Target, dephospho-CoA kinase from the Parcubacteria group: MVIGITGTTGAGKDTIADYLKTLGFAYHSLSDIIRDECAKKNIPLDRDNLIAMGNELRGKLGPGVLGKLTAEKIQNLGETKAIAVSIRNPAEVAELKKMPGFFLISVDAPIDIRYNRIKTRGRIEDSVTFEKFKAQEETELAGSANQQQLNNVMTLADFRIKNDETFENLHRRVDEILKKT

Starting design, a 69-residue minibinder: MPPPTFRNEVEKFIFLAAQEYYREDGEGDATDEETLALAREIYERLFGGQADELTSKNVEEIFAYLDSL

The binder's helices 1 and 3 meet the target's Thr8–Gly12 loop and a largely hydrophobic surface formed by Ile111, Tyr115, Ile118 and Ile124. Around these lie the target's Lys13, Asp14 and several arginines, including Arg47, which faces binder helix 2. All structures and outcomes here are computed predictions, untested by experiment. Each trial edits the best design so far, called the reference.

## Trial 1

Which is predicted to bind more strongly, S56A+E60A or the starting design? The variant, by a wide margin, and it becomes the reference.

In helix 3, Ala56 keeps serine's contact with target Phe133 and adds Lys132 and Gln136. Position 60 trades target Ile111 for Leu141. Small, helix-favoring alanines may suit this partly hydrophobic surface better than polar side chains, though neither edit can be credited alone.

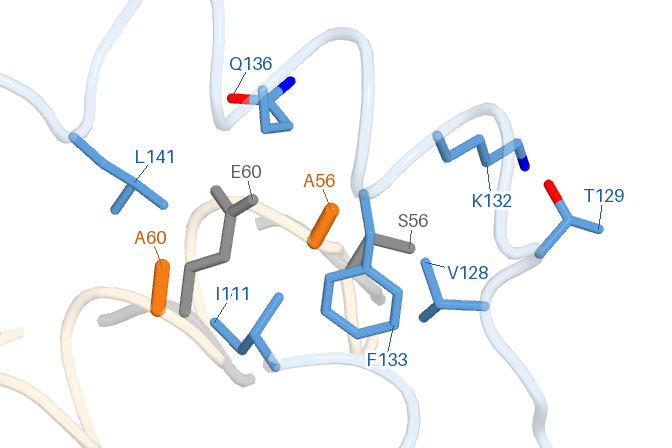
S56A+E60A near target Ile111, Phe133 and Leu141, with old side chains gray, new ones orange and target residues blue. Dashes in these pictures mark polar contacts in a single prediction; a bond that most other predictions lack is treated as absent in the text.

## Trial 2

Were the binder to carry E24T+L38Y+K57Y, how would it fare? Likely worse than the reference, which stays.

Glu24 in helix 1 hydrogen-bonds to the backbone of target Gly10 and Gly12, and the shorter threonine loses both bonds, a plausible cause. Tyr38 still rests on target Arg47, while position 57 exchanges target Gln136 and Glu140 for Glu137 and could share the blame.

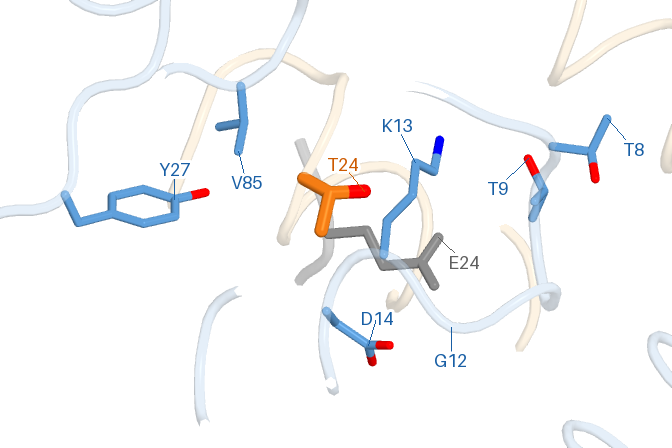
E24T beside target Gly12, Lys13 and Asp14.

## Trial 3

With F13Y+L69M, is binding tightened or loosened? Loosened, the prediction says, so both edits are dropped.

Tyr13 touches the same target residues as phenylalanine: Tyr115, Ile118 and Ile124. Terminal Met69 gains a backbone hydrogen bond to target Arg88. These contacts do not explain the decline, though a hydroxyl may be costly among hydrophobic neighbors.

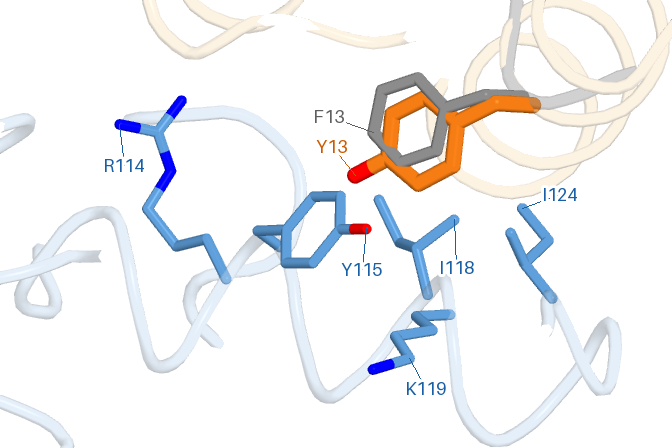
F13Y among target Tyr115, Ile118 and Ile124.

## Trial 4

Does D67Y weaken the interaction? Yes, as modelled, and Asp67 stays.

This helix 3 aspartate hydrogen-bonds to both the backbone and side chain of target Thr9. Tyrosine keeps the backbone bond and reaches target Gln147, but loses the side-chain bond and another to target Arg88. A compact carboxylate seems to fit this loop better.

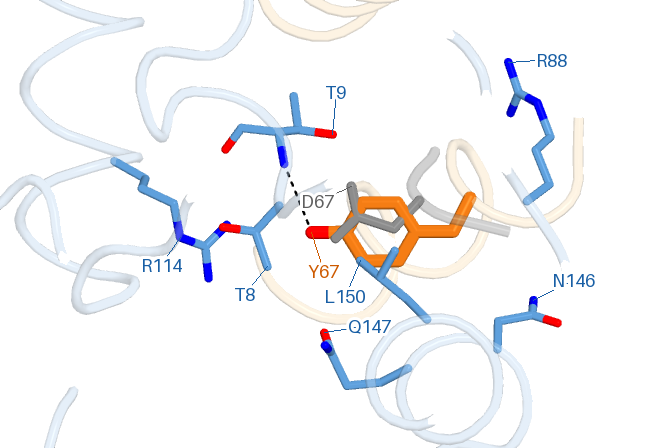
D67Y near target Thr9, Gln147 and Leu150.

## Trial 5

Is G26T+A60Y predicted to bind more strongly? No, it appears comparable, and the reference is unchanged.

Loop position 26 keeps its backbone hydrogen bond to target Tyr27. Tyr60 extends beyond target Leu141 to Ile111, Phe133 and the backbone of Ala142, yet the added contact brings the pair no net gain.

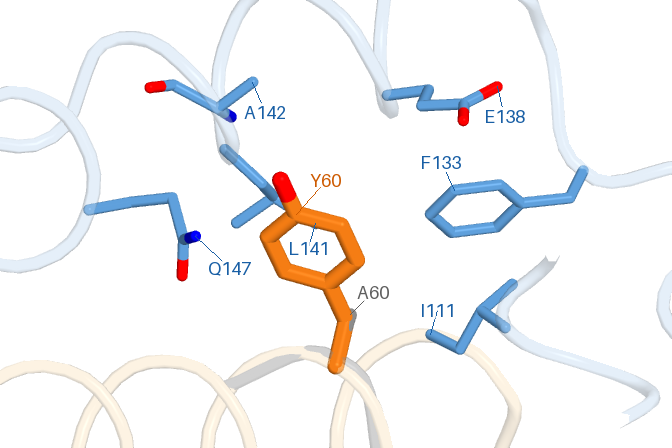
A60Y near target Ile111, Phe133, Leu141 and Ala142.

## Trial 6

Between L16F and the reference, which binds more strongly? The variant is predicted to, and it becomes the reference.

Leu16 in helix 1 contacts target Arg121, Gly122 and Ile124, whereas Phe16 keeps only Gly122. Elsewhere, binder Asp25 gains hydrogen bonds to target Ser31 and Ser86 but loses its salt bridge to Lys13. A flat ring may lie well against glycine, though the contacts offer no clear explanation.

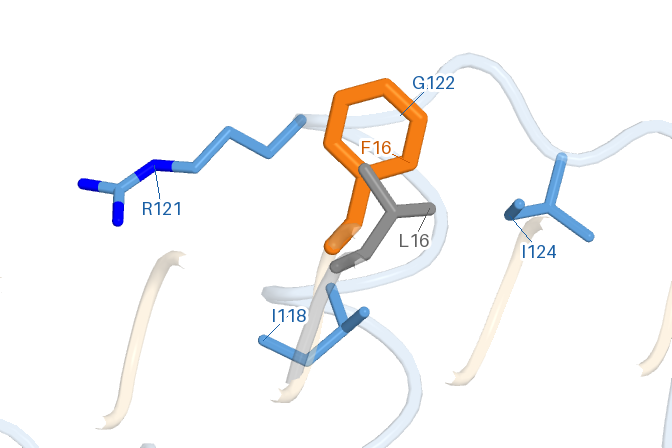
L16F beside target Arg121, Gly122 and Ile124.

## Trial 7

How would a binder carrying A56D fare? Likely on par with the reference, so Ala56 remains.

Both side chains lie against target Phe130 and Phe133, suggesting that this spot is exposed enough to tolerate a charge.

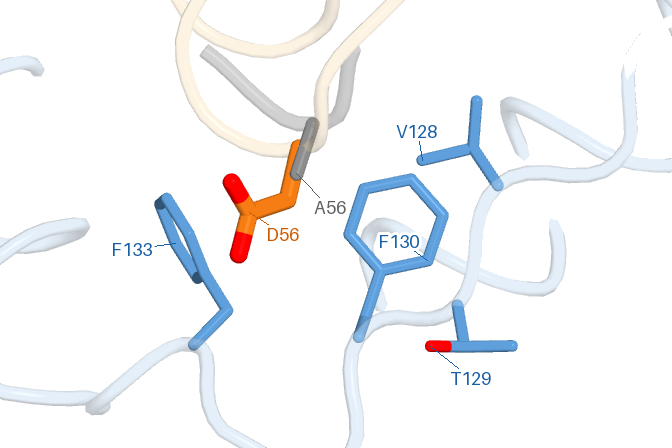
A56D beside target Phe130 and Phe133.

## Trial 8

Does K12F+E20A+A56D tighten or loosen binding? Predicted binding loosens greatly, and the edits are discarded.

The variant cannot be reliably placed on the target. In the reference, Lys12 contacts target Arg123 and Ile124, and Glu20 forms salt bridges with target Arg117 and Arg121. Since A56D alone is neutral, suspicion falls on the two helix 1 edits.

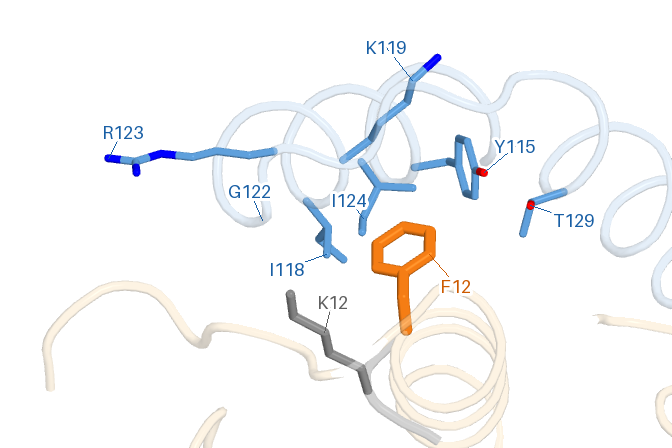
K12F near target Gly122, Arg123 and Ile124.

## Trial 9

Does F16I+A17Y+L38E weaken the interaction? Yes, the predicted loss is large, and the reference stands.

No dependable binding arrangement emerges. Ala17 only grazes target Thr9 and Ile118, but the gap may be too small for tyrosine. Removing the ring from target Gly122, or changing Leu38 near target Arg47, could also matter.

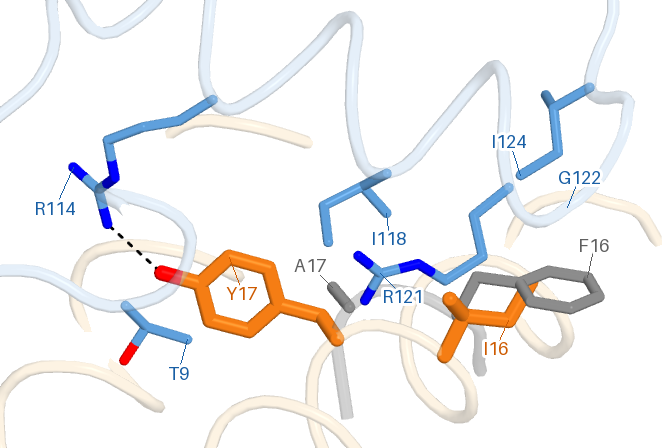
F16I+A17Y near target Thr9, Ile118 and Gly122.

## Trial 10

Is L69T expected to strengthen binding? No, it looks equivalent, and Leu69 is kept.

Either residue hydrogen-bonds to target Arg88 through its backbone, which probably explains why the swap matters little.

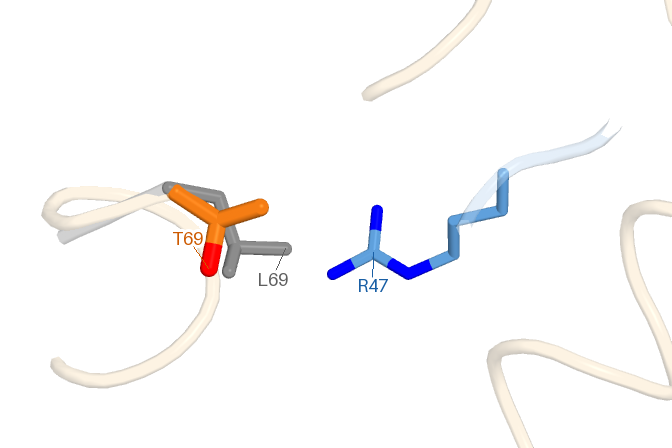
L69T with target Arg47.

## Trial 11

Which binds more strongly, E24N+D67E+S68E or the reference? The prediction favors the reference, which is retained.

Glu67 preserves aspartate's links to target Thr9 and Arg114, and position 68 still touches target Asn146. Asn24, however, loses the hydrogen bond to target Gly10 and the salt bridge with Lys13, making it the likeliest cause.

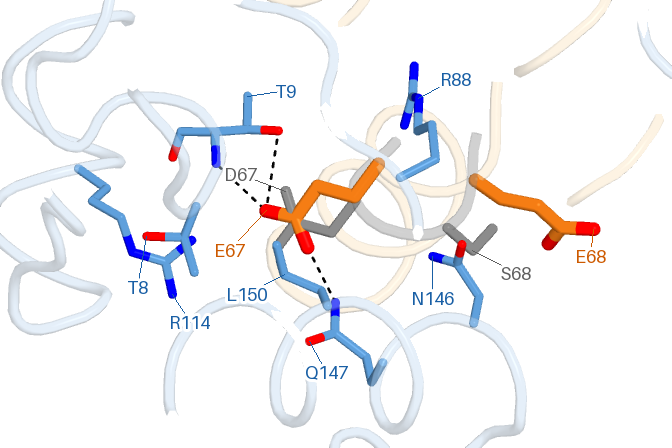
D67E+S68E near target Thr9, Arg114 and Asn146.

## Trial 12

Were the binder to carry E24Q+G26Y+L66S, how would it compare? Likely worse, so nothing carries forward.

Tyr26 settles against target Arg35 and Leu50, and Ser66 hydrogen-bonds to target Thr9, where their predecessors make only glancing contact. Gln24 has glutamate's length but loses its bonds to target Gly10 and Lys13, hinting that charge matters as well as reach.

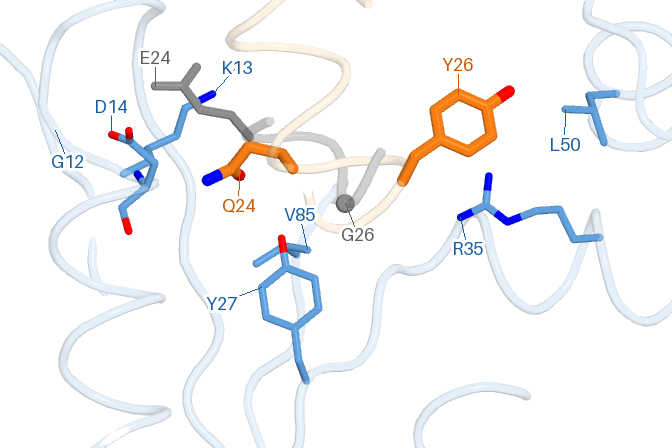
E24Q+G26Y near target Lys13, Tyr27, Arg35 and Leu50.

## Trial 13

With A17W+E24T, is binding tighter or looser? Far looser in the prediction, and the pair is rejected.

The modelled complex is too uncertain to read. Threonine presumably forfeits Glu24's hold on the target loop again, while tryptophan may crowd target Thr9 and Ile118. Both variants with a bulky residue 17 fare very poorly, though neither isolates it.

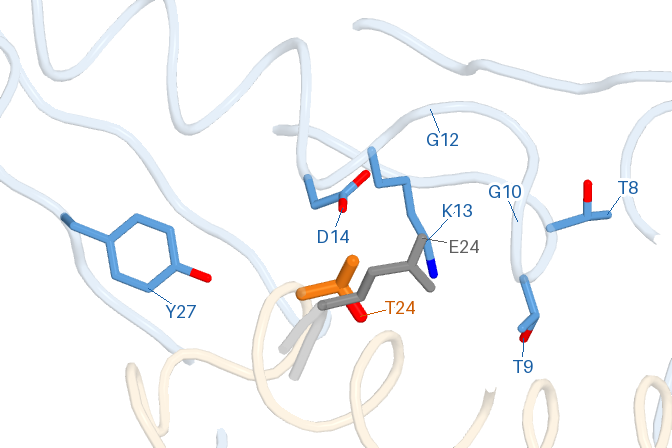
E24T beside target Gly10, Lys13 and Asp14.

## Trial 14

Does E20W weaken the interaction? Yes, the computed interaction is weaker, and Glu20 stays.

Tryptophan lies against target Arg117, Ile118 and Arg121 and reaches Phe167, but cannot replace glutamate's salt bridges to those arginines. Charge pairing appears more valuable here than added surface.

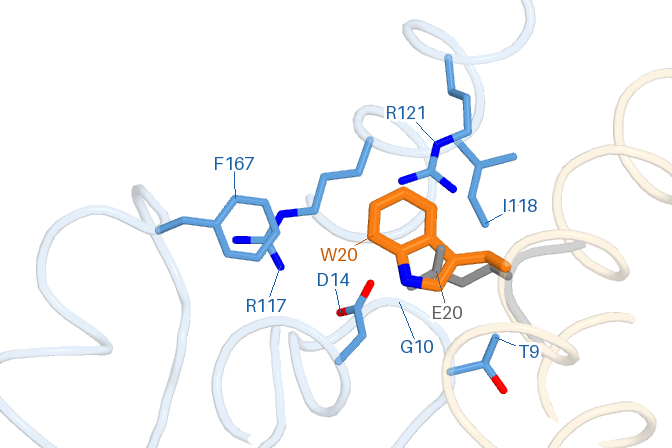
E20W among target Arg117, Ile118, Arg121 and Phe167.

## Trial 15

Is F16K+E27D+L66E predicted to bind more strongly? No, far more weakly, and the reference holds.

Without a trustworthy structure, the cause is unclear. Lys16 would put positive charge near target Arg121, Asp27 shortens the side chain paired with target Arg35, and Glu66 might bury a charge near target Thr9.

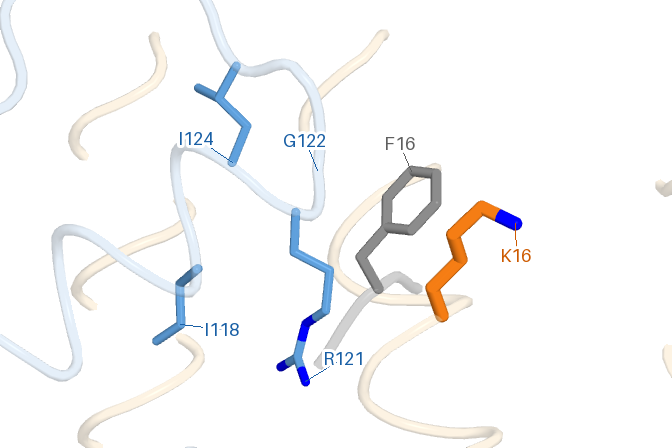
F16K beside target Arg121, Gly122 and Ile124.

## Trial 16

Set R23E+D25N+A30K against the reference: which binds more strongly? The variant is predicted to be stronger and becomes the reference.

In helix 1, Arg23 pairs with target Asp14 but sits near the like-charged Arg121. Glu23 reverses this, pairing with Arg121 while lying near Asp14. Asn25 replaces a salt bridge to target Arg88 with a hydrogen bond, and loop residue Lys30 merely brushes target Leu45 and Leu50. Binder Phe16 and Gln19 also gain contact with target Arg121, so a better fit around that arginine may explain the gain, though no edit is isolated.

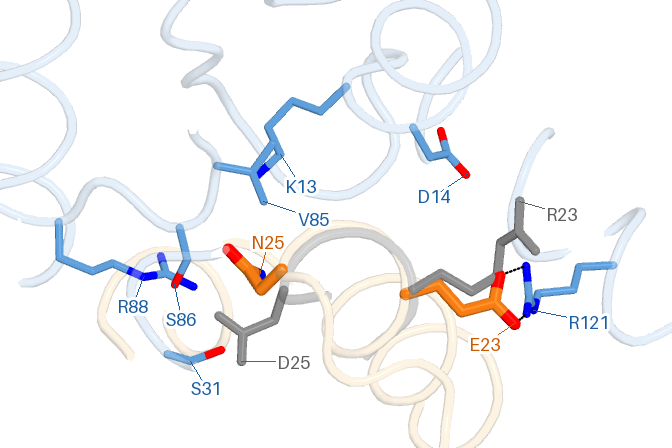
R23E+D25N near target Asp14, Ser86, Arg88 and Arg121.

## What the target wants

The best design carries L16F+R23E+D25N+A30K+S56A+E60A and is predicted to bind far better than the start, with a confidently modelled interface.

Its sequence: MPPPTFRNEVEKFIFFAAQEYYEENGEGDKTDEETLALAREIYERLFGGQADELTAKNVAEIFAYLDSL

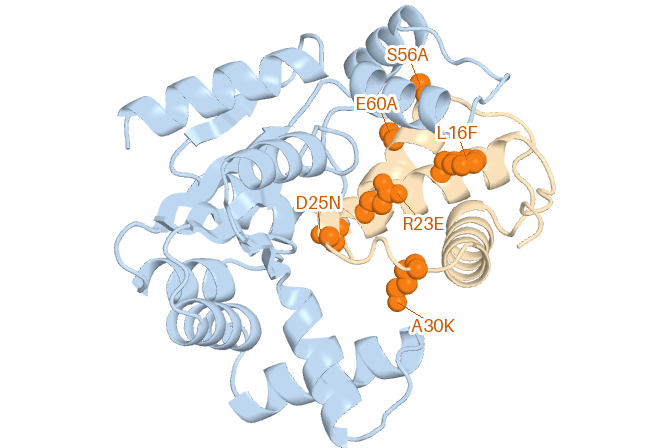
The final complex, with the target pale blue, the binder pale orange and side chains that differ from the start as orange spheres.

The predictions favor hydrophobic packing bordered by well-placed acids. Binder Phe13 and Phe63 cover target Tyr115 and Ile118, and Phe16, an improvement on its own, lies against target Arg121 and Gly122. Binder Glu20 pairs with target Arg117 and Arg121, while Glu24 and Asp67 hydrogen-bond to the target's Thr9–Gly10 stretch. On the binder, Ala56 and Ala60 are favored as a pair, and Glu23, Asn25 and Lys30 as a group.

The predictions disfavor large aromatics in place of binder Glu20 or Asp67. Combined edits also argue, less directly, against neutral replacements for Glu24 and bulk at position 17. Extra contact alone is a poor guide, especially when it costs a salt bridge or a hydrogen bond to the target's glycine-rich loop.